The site on the double-stranded RNA-binding (DRBM) domain of Ribonuclease 3 from Streptococcus agalactiae serotype V posed a mixed chemical problem. Its strands and loops displayed amides and charges of both signs, which need polar partners when buried, while the neighbouring helices offered leucines for nonpolar contact. An antibody Fv had to accommodate both kinds of surface. All structures and binding effects here were model predictions, and experiments might show otherwise.

Target sequence: DYKTSLQELLQSHGDVKIDYQVTNESGPAHAKEFEVTVSVNQENLSQGIGRSKKAAEQDAAKNALATLQ

Starting Fv: VH: QVQLVQSGAEVKKPGSSVKVSCKASGGTSNTYTISWVRQAPGQGLEYLGWIWLNNGDSKYNEKFKGRVTITADKSTSTAYMELSSLRSEDTAVYYCARKEAPSNPSDDPKLYWGQGTMVTVSS VL: DVVMTQSPLSLPVTLGQPASISCRSSQSLDILGLLKSLYWFQQRPGQSPRRLIYKVSNRDSGVPDRFSGSGSGTDFTLKISRVEAEDVGVYYCMQNLQSPQTFGQGTKLEIK

The predicted pose of the binder on its target:
Amino acid sequence: DYKTSLQELLQSHGDVKIDYQVTNESGPAHAKEFEVTVSVNQENLSQGIGRSKKAAEQDAAKNALATLQ
Amino acid sequence: QVQLVQSGAEVKKPGSSVKVSCKASGGTSNTYTISWVRQAPGQGLEYLGWIWLNNGDSKYNEKFKGRVTITADKSTSTAYMELSSLRSEDTAVYYCARKEAPSNPSDDPKLYWGQGTMVTVSS
Amino acid sequence: DVVMTQSPLSLPVTLGQPASISCRSSQSLDILGLLKSLYWFQQRPGQSPRRLIYKVSNRDSGVPDRFSGSGSGTDFTLKISRVEAEDVGVYYCMQNLQSPQTFGQGTKLEIK
Repeated sequence: DYKTSLQELLQSHGDVKIDYQVTNESGPAHAKEFEVTVSVNQENLSQGIGRSKKAAEQDAAKNALATLQ
Repeated sequence: QVQLVQSGAEVKKPGSSVKVSCKASGGTSNTYTISWVRQAPGQGLEYLGWIWLNNGDSKYNEKFKGRVTITADKSTSTAYMELSSLRSEDTAVYYCARKEAPSNPSDDPKLYWGQGTMVTVSS
Repeated sequence: DVVMTQSPLSLPVTLGQPASISCRSSQSLDILGLLKSLYWFQQRPGQSPRRLIYKVSNRDSGVPDRFSGSGSGTDFTLKISRVEAEDVGVYYCMQNLQSPQTFGQGTKLEIK
């Protein structure tokens, strides 16, 4: 689980608040695409896309982990 | 373009509470935080906490836990900071600030400030 | 809490000359080589604070290029290459590595 892995990595370095916010939605209702931005203490870290909000959050976390390592 | 307008100055007695508002207007994003920072006369800046306006998710400075409540009203684009059990050392200018969550981490993050609200606590 | 220590606290400068302000954090702000959570703010007399620099070295919109930030680890610097009259004010560094966000004590820049 990418979200859990990101949380463990970042919180090993101190008290941080990780937030996922939908920053764009596009496409028709039956084929929606969501863009999610992950932030650490109000600073944007990465973004992801997916067919659901949950999938986009996992993709954002995946991309954040790739950037940090 | 983005404007943050805070409520007016307040004079309060020790032991009472104050609630300062911060109304955001302009801008195109519905996804942003409002932070609260204070500055006692002749002193530096001190962070109180912040809230996501869109969902109310917040983080507080532990120093103020139990005395500070930060809330948001999405329908009016207004954030509030309430400080209870006021003491003379709470005399300060209270600022709100808005930080947007841009879609690209490399984008220039915009930060906007309110005009400040003087809160004076005196007997 | 991460303690931010600025030096000097008072900085009189001759108009047109360079100025340099130091900021030291009580712990490294370079976590994993990528989290660069150091900011610089300017507060002109009677005004709200204004962000100058984000993530160590990035100038905010509308900030003149005579302002530059640098540093890593625990040591950070704000430089003004040629001080102008409008630069009078108090400068603060801030860390956003962990909660609560904390500011340095401030450096008062004055024209002498």

Binder residues carry HC (heavy chain) or LC (light chain), and unprefixed residues belong to the target. Numbering is sequential along each chain and follows no antibody scheme. A script chose the swaps, and each trial was built on and compared with the reference, the best design up to that point.

In trial 1, HC p.Asn54Ile/p.Asp57Thr made predicted binding far weaker. In CDR-H2, HC Asn54 had hydrogen-bonded to Gln21, and HC Asp57 had formed a salt bridge with Lys17 while lying near the like-charged Asp19. The variant could not be placed reliably on the target. Losing the polar pairings may have outweighed any relief of repulsion, and the starting design remained the reference.

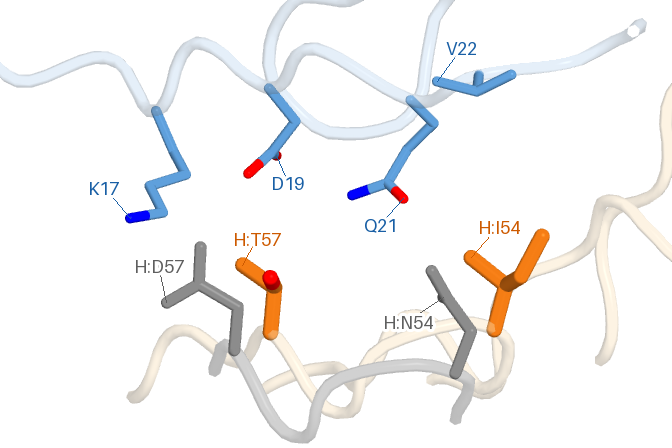
HC p.Asn54Ile/p.Asp57Thr beside Lys17, Asp19 and Gln21, with old side chains in gray, new ones in orange and target residues in blue. The close-ups each come from a single predicted structure, whose polar contacts are dashed; the discussion ignores those that don't recur across predictions.

Trial 2, HC p.Thr33Leu/LC p.Asn96Phe, was strongly disfavored by the calculation. HC Thr33 in CDR-H1 had hydrogen-bonded to Gln42, and LC Asn96 in CDR-L3 to Asn41 and Glu43. No dependable binding geometry emerged. Both replacements were larger and nonpolar, so they plausibly crowded this polar stretch and left its groups without partners.

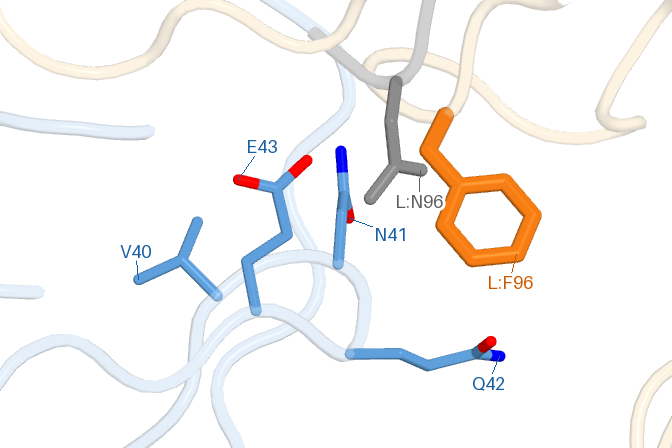
LC p.Asn96Phe with target residues Val40 to Glu43.

With HC p.Trp52Ser/LC p.Asn96Lys/LC p.Ser99His in trial 3, predicted affinity was much lower. HC Trp52 had hydrogen-bonded to Asp19 and rested against it and Gln21, a double role that serine seemed too small to fill. LC Asn96 had engaged Asn41 and Glu43, and LC Ser99 had shared a main-chain hydrogen bond with Asp15. The modelled complex was too uncertain to show which change mattered.

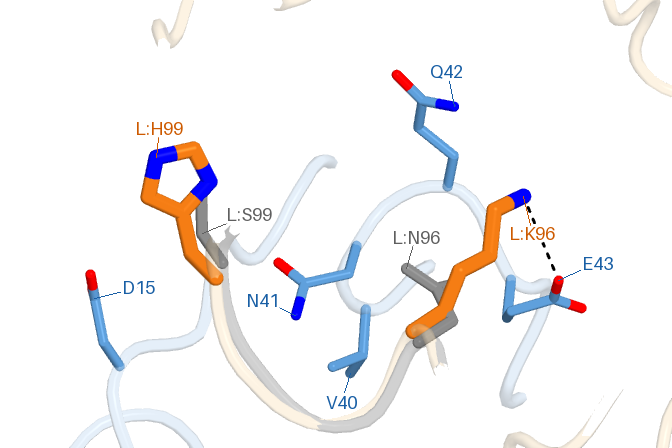
LC p.Asn96Lys/p.Ser99His near target Asp15, Asn41 and Glu43.

The trial 4 variant, HC p.Trp50Gln/LC p.Ile31Thr/LC p.Leu32Tyr, was predicted to bind far more weakly. HC Trp50 had lain against Lys17 and Gln42. In CDR-L1, LC Ile31 had touched His13, and LC Leu32 had covered Leu9, His13 and Leu68. Each swap made a packing residue more polar, a possible cause of the decline, although the new contacts could not be assigned with confidence.

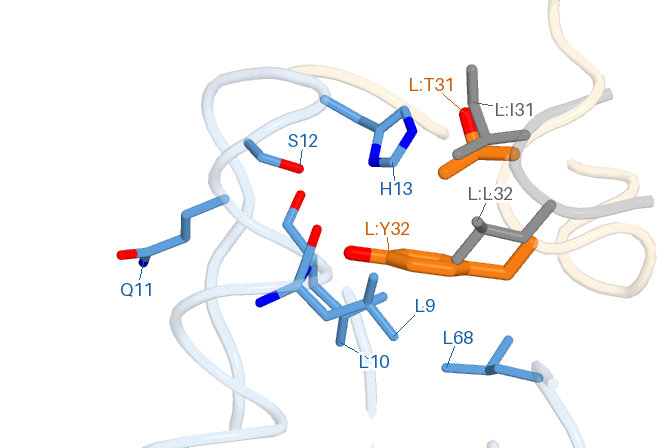
LC p.Ile31Thr/p.Leu32Tyr laid onto the earlier design's pose, near target Leu9, His13 and Leu68.

In trial 5, LC p.Leu32Gly/p.Ser37Gln/p.Ser99Tyr was computed to be unfavorable. LC Gly32 gave up the leucine's packing and only grazed Leu68, while LC Gln37 lost the serine's faint contact with Glu43. LC Tyr99 kept the main-chain bond to Asp15 but added no packing. Uncovering the target's leucines was a reasonable explanation, though that swap was not tested alone.

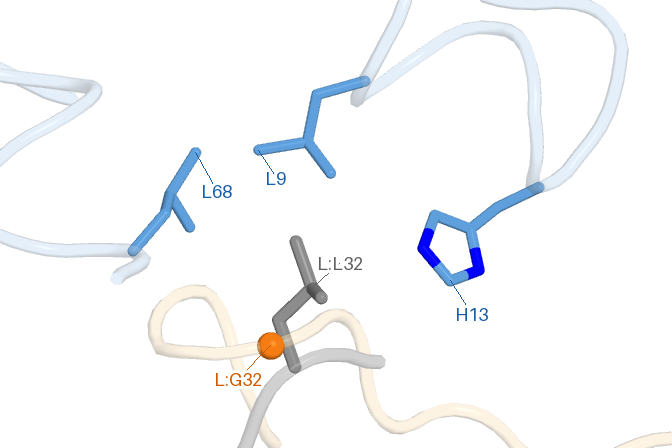
LC p.Leu32Gly opposite target Leu9, His13 and Leu68.

Trial 6 introduced LC p.Leu32Phe/p.Ser99Leu, and predicted affinity was higher. LC Leu99 retained the main-chain bond to Asp15 and now packed against Asp15, Val16, Lys17 and Asn41, while the adjacent LC Gln98 gained a hydrogen bond to the His13 backbone. LC Phe32 packed only on His13. The pattern suggested that the gain came from LC Leu99 covering the carbon-rich parts of the target loops. Both swaps were carried into the new reference.

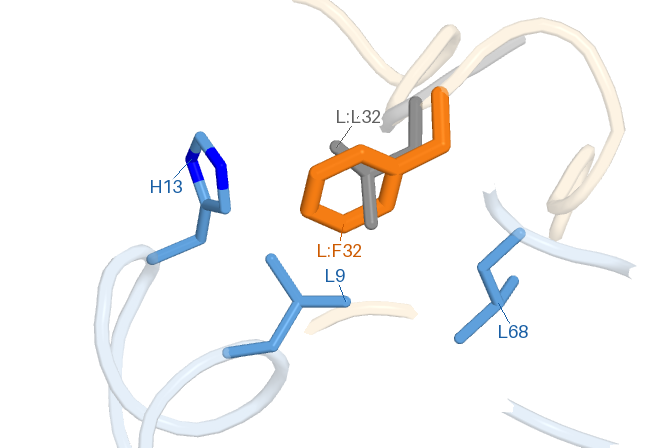
LC p.Leu32Phe opposite target Leu9, His13 and Leu68.

In trial 7, HC p.Trp52His/LC p.Lys55Arg gave much weaker predicted binding. HC His52 preserved the tryptophan's contacts with Asp19 and Gln21 and added a hydrogen bond to the latter. In CDR-L2, LC Arg55 bonded to the Asn44 backbone, where lysine had merely brushed Glu43 and Asn44. HC Tyr32 also gained contacts as HC Thr31 left Gln21. These changes did not explain so large a decline.

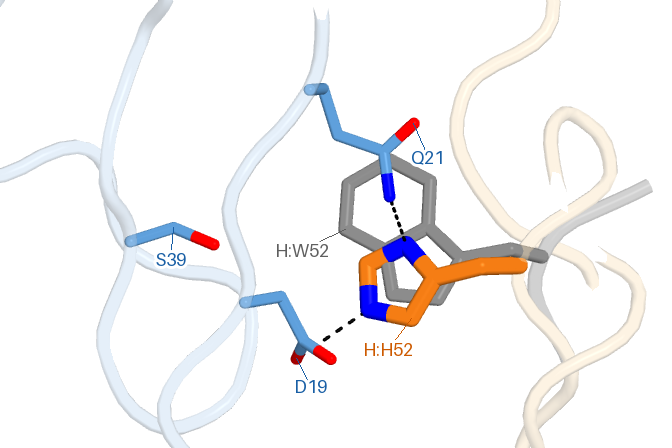
HC p.Trp52His with target Asp19, Gln21 and Ser39.

Predicted affinity was essentially unchanged by HC p.Lys99Gln/p.Pro102Tyr in trial 8. In CDR-H3, HC Lys99 had packed on Gln42 and formed a salt bridge with Glu43, whereas glutamine hydrogen-bonded to the Gln42 backbone. LC Ser37 picked up a bond to Glu43, perhaps compensating. HC Tyr102, like the proline, only skimmed the target. Neither swap was retained from this trial.

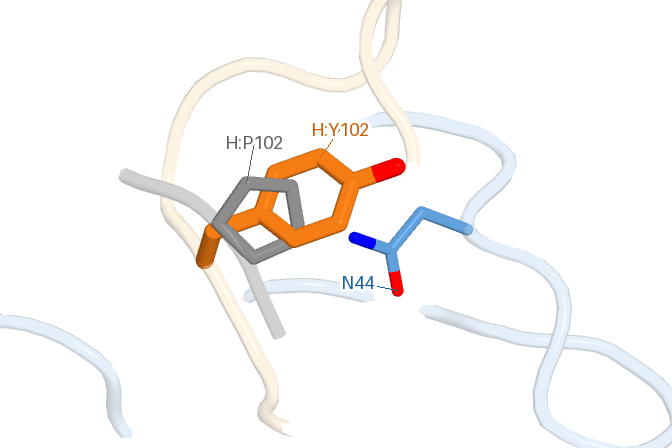
HC p.Pro102Tyr near target Asn44.

The calculation strongly disfavored HC p.Trp50Asn/HC p.Asp57Tyr/LC p.Asn96Tyr in trial 9. HC Trp50 had spanned Lys17, Asn41 and Gln42, HC Asp57 had paired with Lys17, and LC Asn96 had hydrogen-bonded to Asn41. The variant had no trustworthy pose. Removing a broad ring and a complementary charge, while enlarging a compact amide, probably undermined the grip on Lys17 and Asn41.

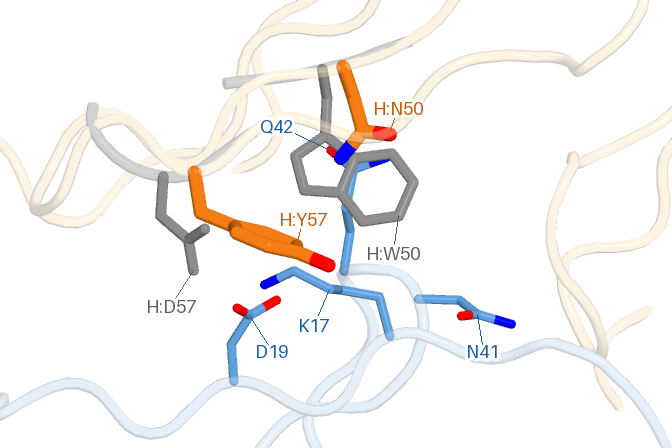
HC p.Trp50Asn/p.Asp57Tyr laid onto the earlier design's pose, with target Lys17, Asp19, Asn41 and Gln42.

Trial 10, LC p.Gln98Glu/p.Leu99Ala, lowered predicted affinity. LC Glu98 still touched Gly14 but lost the bond to the His13 backbone, possibly because a carboxylate cannot donate a hydrogen bond. LC Ala99 held on to Asp15 but no longer reached Val16, Lys17 or Asn41. The backbones of LC Asn96 and LC Leu97 also lost their bonds to Asn41, hinting that the replaced side chains had helped to seat CDR-L3.

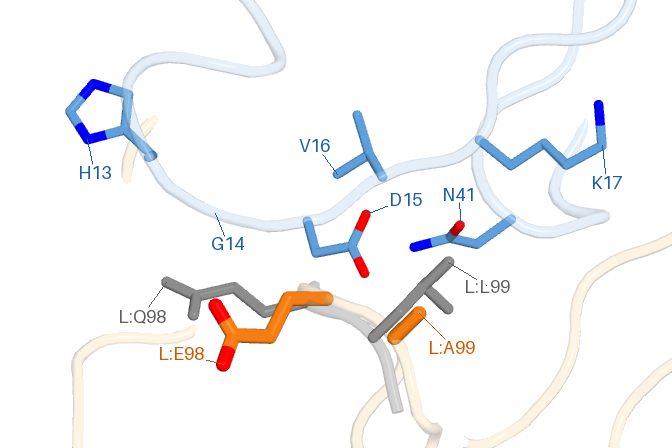
LC p.Gln98Glu/p.Leu99Ala with target His13 to Lys17 and Asn41.

In trial 11, LC p.Ile31Leu/p.Leu97Val was computed to be about neutral, and the reference stood. LC Leu31 lay against His13 as isoleucine had. LC Val97 kept the bond to Asn41, which came from the binder's backbone and so presumably depended little on which aliphatic side chain was present.

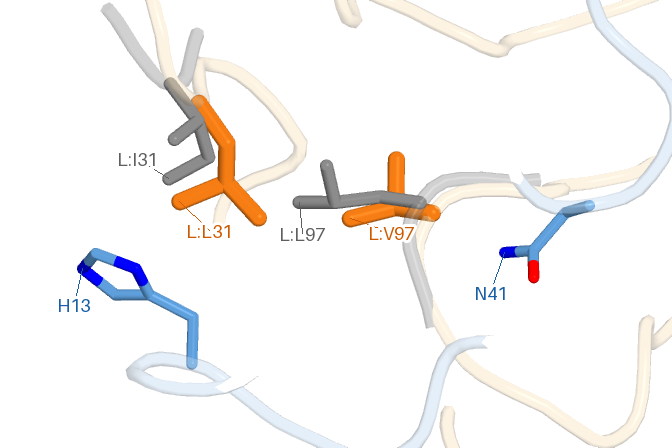
LC p.Ile31Leu/p.Leu97Val beside target His13 and Asn41.

HC p.Pro102Thr/p.Pro109Gly left predicted binding about the same in trial 12 and was not kept. Both prolines had made only glancing contact around Asn44. HC Thr102 stayed marginal, and HC Gly109 had no persistent partner. Glu43 again exchanged its salt bridge with HC Lys99 for a hydrogen bond from LC Ser37. Neither proline ring appeared essential.

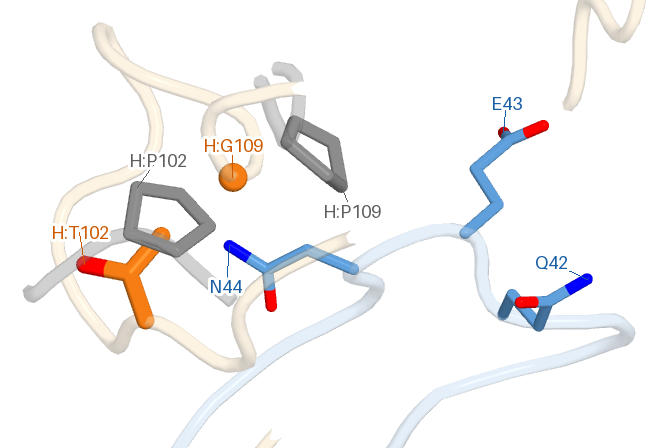
HC p.Pro102Thr/p.Pro109Gly near target Gln42, Glu43 and Asn44.

The trial 13 variant, HC p.Thr31Val/p.Lys99Gln/p.Ala101Leu, was predicted to bind more tightly. HC Ala101 had scarcely reached Asn44, whereas leucine packed across Gln21, Thr37 and Asn44 on the target's strands. HC Val31 kept the threonine's contact with Gln21. HC Gln99 traded the Glu43 salt bridge for a bond to the Gln42 backbone, and LC Ser37 bonded to Glu43. Because that exchange had also appeared in the neutral trial 8, the added packing by HC Leu101 was the likeliest source of the gain, although it was not isolated. All three swaps entered the reference.

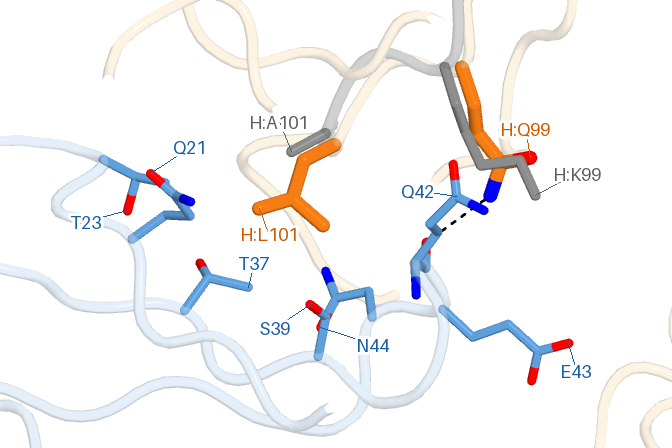
HC p.Lys99Gln/p.Ala101Leu with target Gln21, Thr37 and Gln42 to Asn44.

In trial 14, LC p.Phe32Leu/p.Ser37Tyr made little difference to predicted affinity. LC Phe32 had by then settled against Leu9 and Leu10, and the restored leucine returned to Leu9, His13 and Leu68. LC Tyr37 replaced the serine's hydrogen bond to Glu43 with packing on Val40 and Glu43. Glu43 found polar partners in HC Gln99 and LC Lys55, while HC Lys59 lost its salt bridge with Asp15. Unless the swaps offset each other, either nonpolar residue served at LC position 32. The reference was unchanged.

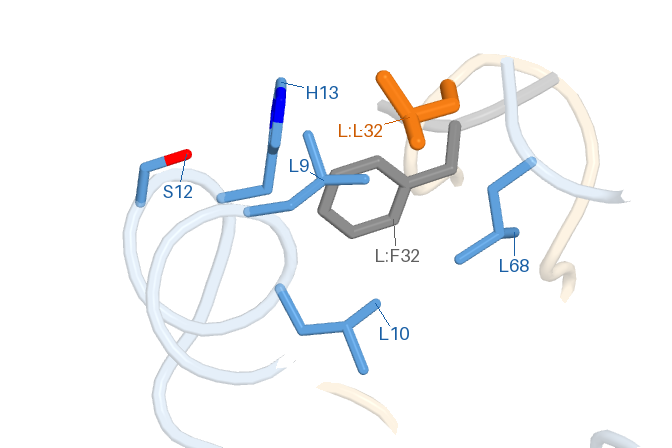
LC p.Phe32Leu with target Leu9, Leu10, His13 and Leu68.

Predicted binding was weaker with HC p.Lys59Arg/LC p.Asn96Trp in trial 15. HC Arg59 reproduced the lysine's salt bridge with Asp15 and its packing on Lys17. LC Trp96 kept the main-chain bond to Asn41 and lay against Gln42 and Glu43, but lost the amide's bonds to Glu43 and the Asn41 backbone. Extra surface seemed a poor substitute for those bonds, in line with the earlier variants at this position.

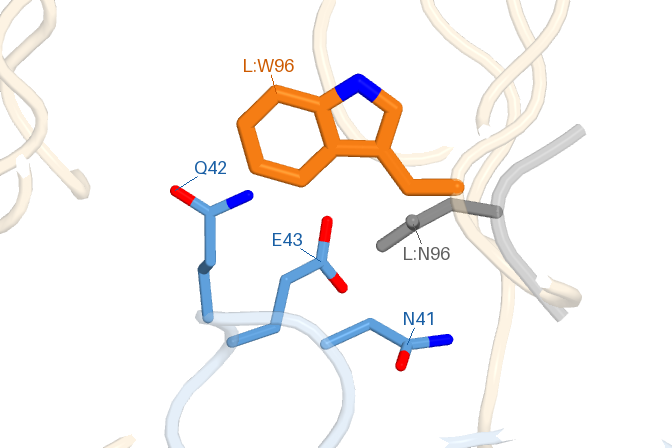
LC p.Asn96Trp beside target Asn41, Gln42 and Glu43.

Trial 16, HC p.Ser58Gly/LC p.Leu35Met/LC p.Gln101Arg, was disfavored by the calculation. HC Gly58, like the serine, hardly met Lys17, and LC Met35 maintained packing on Leu68. LC Arg101 hydrogen-bonded to Gln42 and the Asn41 backbone, where glutamine had only brushed Gln42. The contacts did not account for the loss, though burying a bulky charge may have carried a cost.

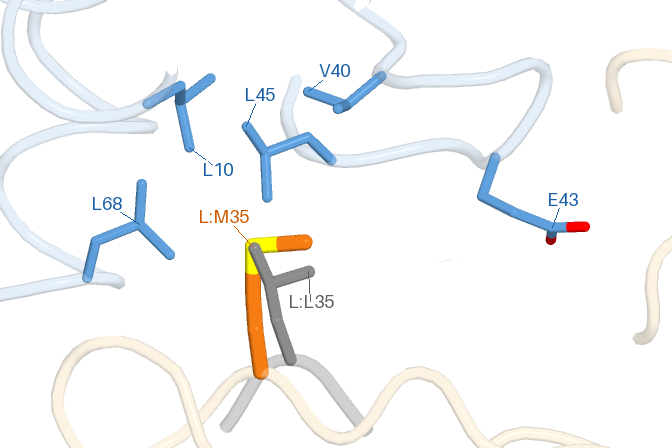
LC p.Leu35Met among target Leu10, Val40, Leu45 and Leu68.

In trial 17, HC p.Ser103Thr/p.Asn104Asp was predicted to bind about as tightly as the reference and was not adopted. HC Thr103 preserved the main-chain hydrogen bond to Gln47, and HC Asp104 lost only a slight contact with Asn44. These side chains apparently contributed little.

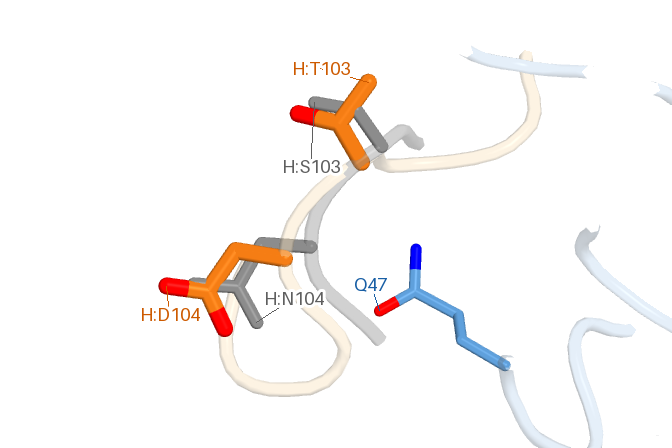
HC p.Ser103Thr/p.Asn104Asp near target Gln47.

The best design overall came from trial 13 and combined HC p.Thr31Val/p.Lys99Gln/p.Ala101Leu with LC p.Leu32Phe/p.Ser99Leu. Its predicted affinity was far higher than that of the starting Fv, and its interface was modelled with confidence.

Final Fv: VH: QVQLVQSGAEVKKPGSSVKVSCKASGGTSNVYTISWVRQAPGQGLEYLGWIWLNNGDSKYNEKFKGRVTITADKSTSTAYMELSSLRSEDTAVYYCARQELPSNPSDDPKLYWGQGTMVTVSS VL: DVVMTQSPLSLPVTLGQPASISCRSSQSLDIFGLLKSLYWFQQRPGQSPRRLIYKVSNRDSGVPDRFSGSGSGTDFTLKISRVEAEDVGVYYCMQNLQLPQTFGQGTKLEIK

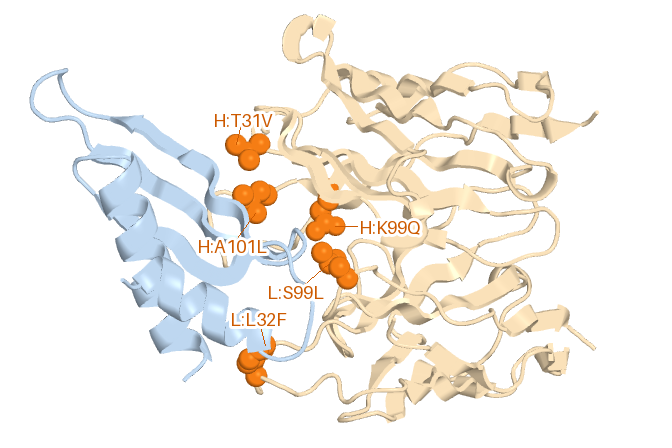
The final complex, with the target in pale blue, the binder in pale orange and side chains that differ from the start as orange spheres.

Taken together, the predictions favored a binder that kept a close polar fit around Asn41, Gln42 and Glu43 and added aliphatic packing beside it. HC Thr33, HC Ser35, HC Tyr47, HC Gln99, LC Ser37, LC Tyr39 and LC Asn96 supplied hydrogen bonds to that stretch. From Asp15 to Gln21, the favored arrangement had broad rings at HC Trp50 and HC Trp52, an amide at HC Asn54, and complementary charges at HC Asp57 and HC Lys59. Both predicted gains included a leucine replacing a small residue, at LC 99 against the loops and at HC 101 against the strands. The target's helical leucines were suited by nonpolar CDR-L1 residues, including leucine or phenylalanine at LC 32.

The calculation disfavored variants that enlarged LC Asn96, shrank either CDR-H2 tryptophan, removed the charge of HC Asp57, trimmed LC 32 or LC 99 to a minimal side chain, or placed arginine at LC 101. Since swaps always came in groups, these assignments remained inferences. The swaps tried at HC 102 to 104, HC 109 and LC 97, where contact was slight or ran through the backbone, appeared tolerated but brought no predicted gain. Additional hydrogen bonds were not in themselves a reliable sign of stronger predicted binding.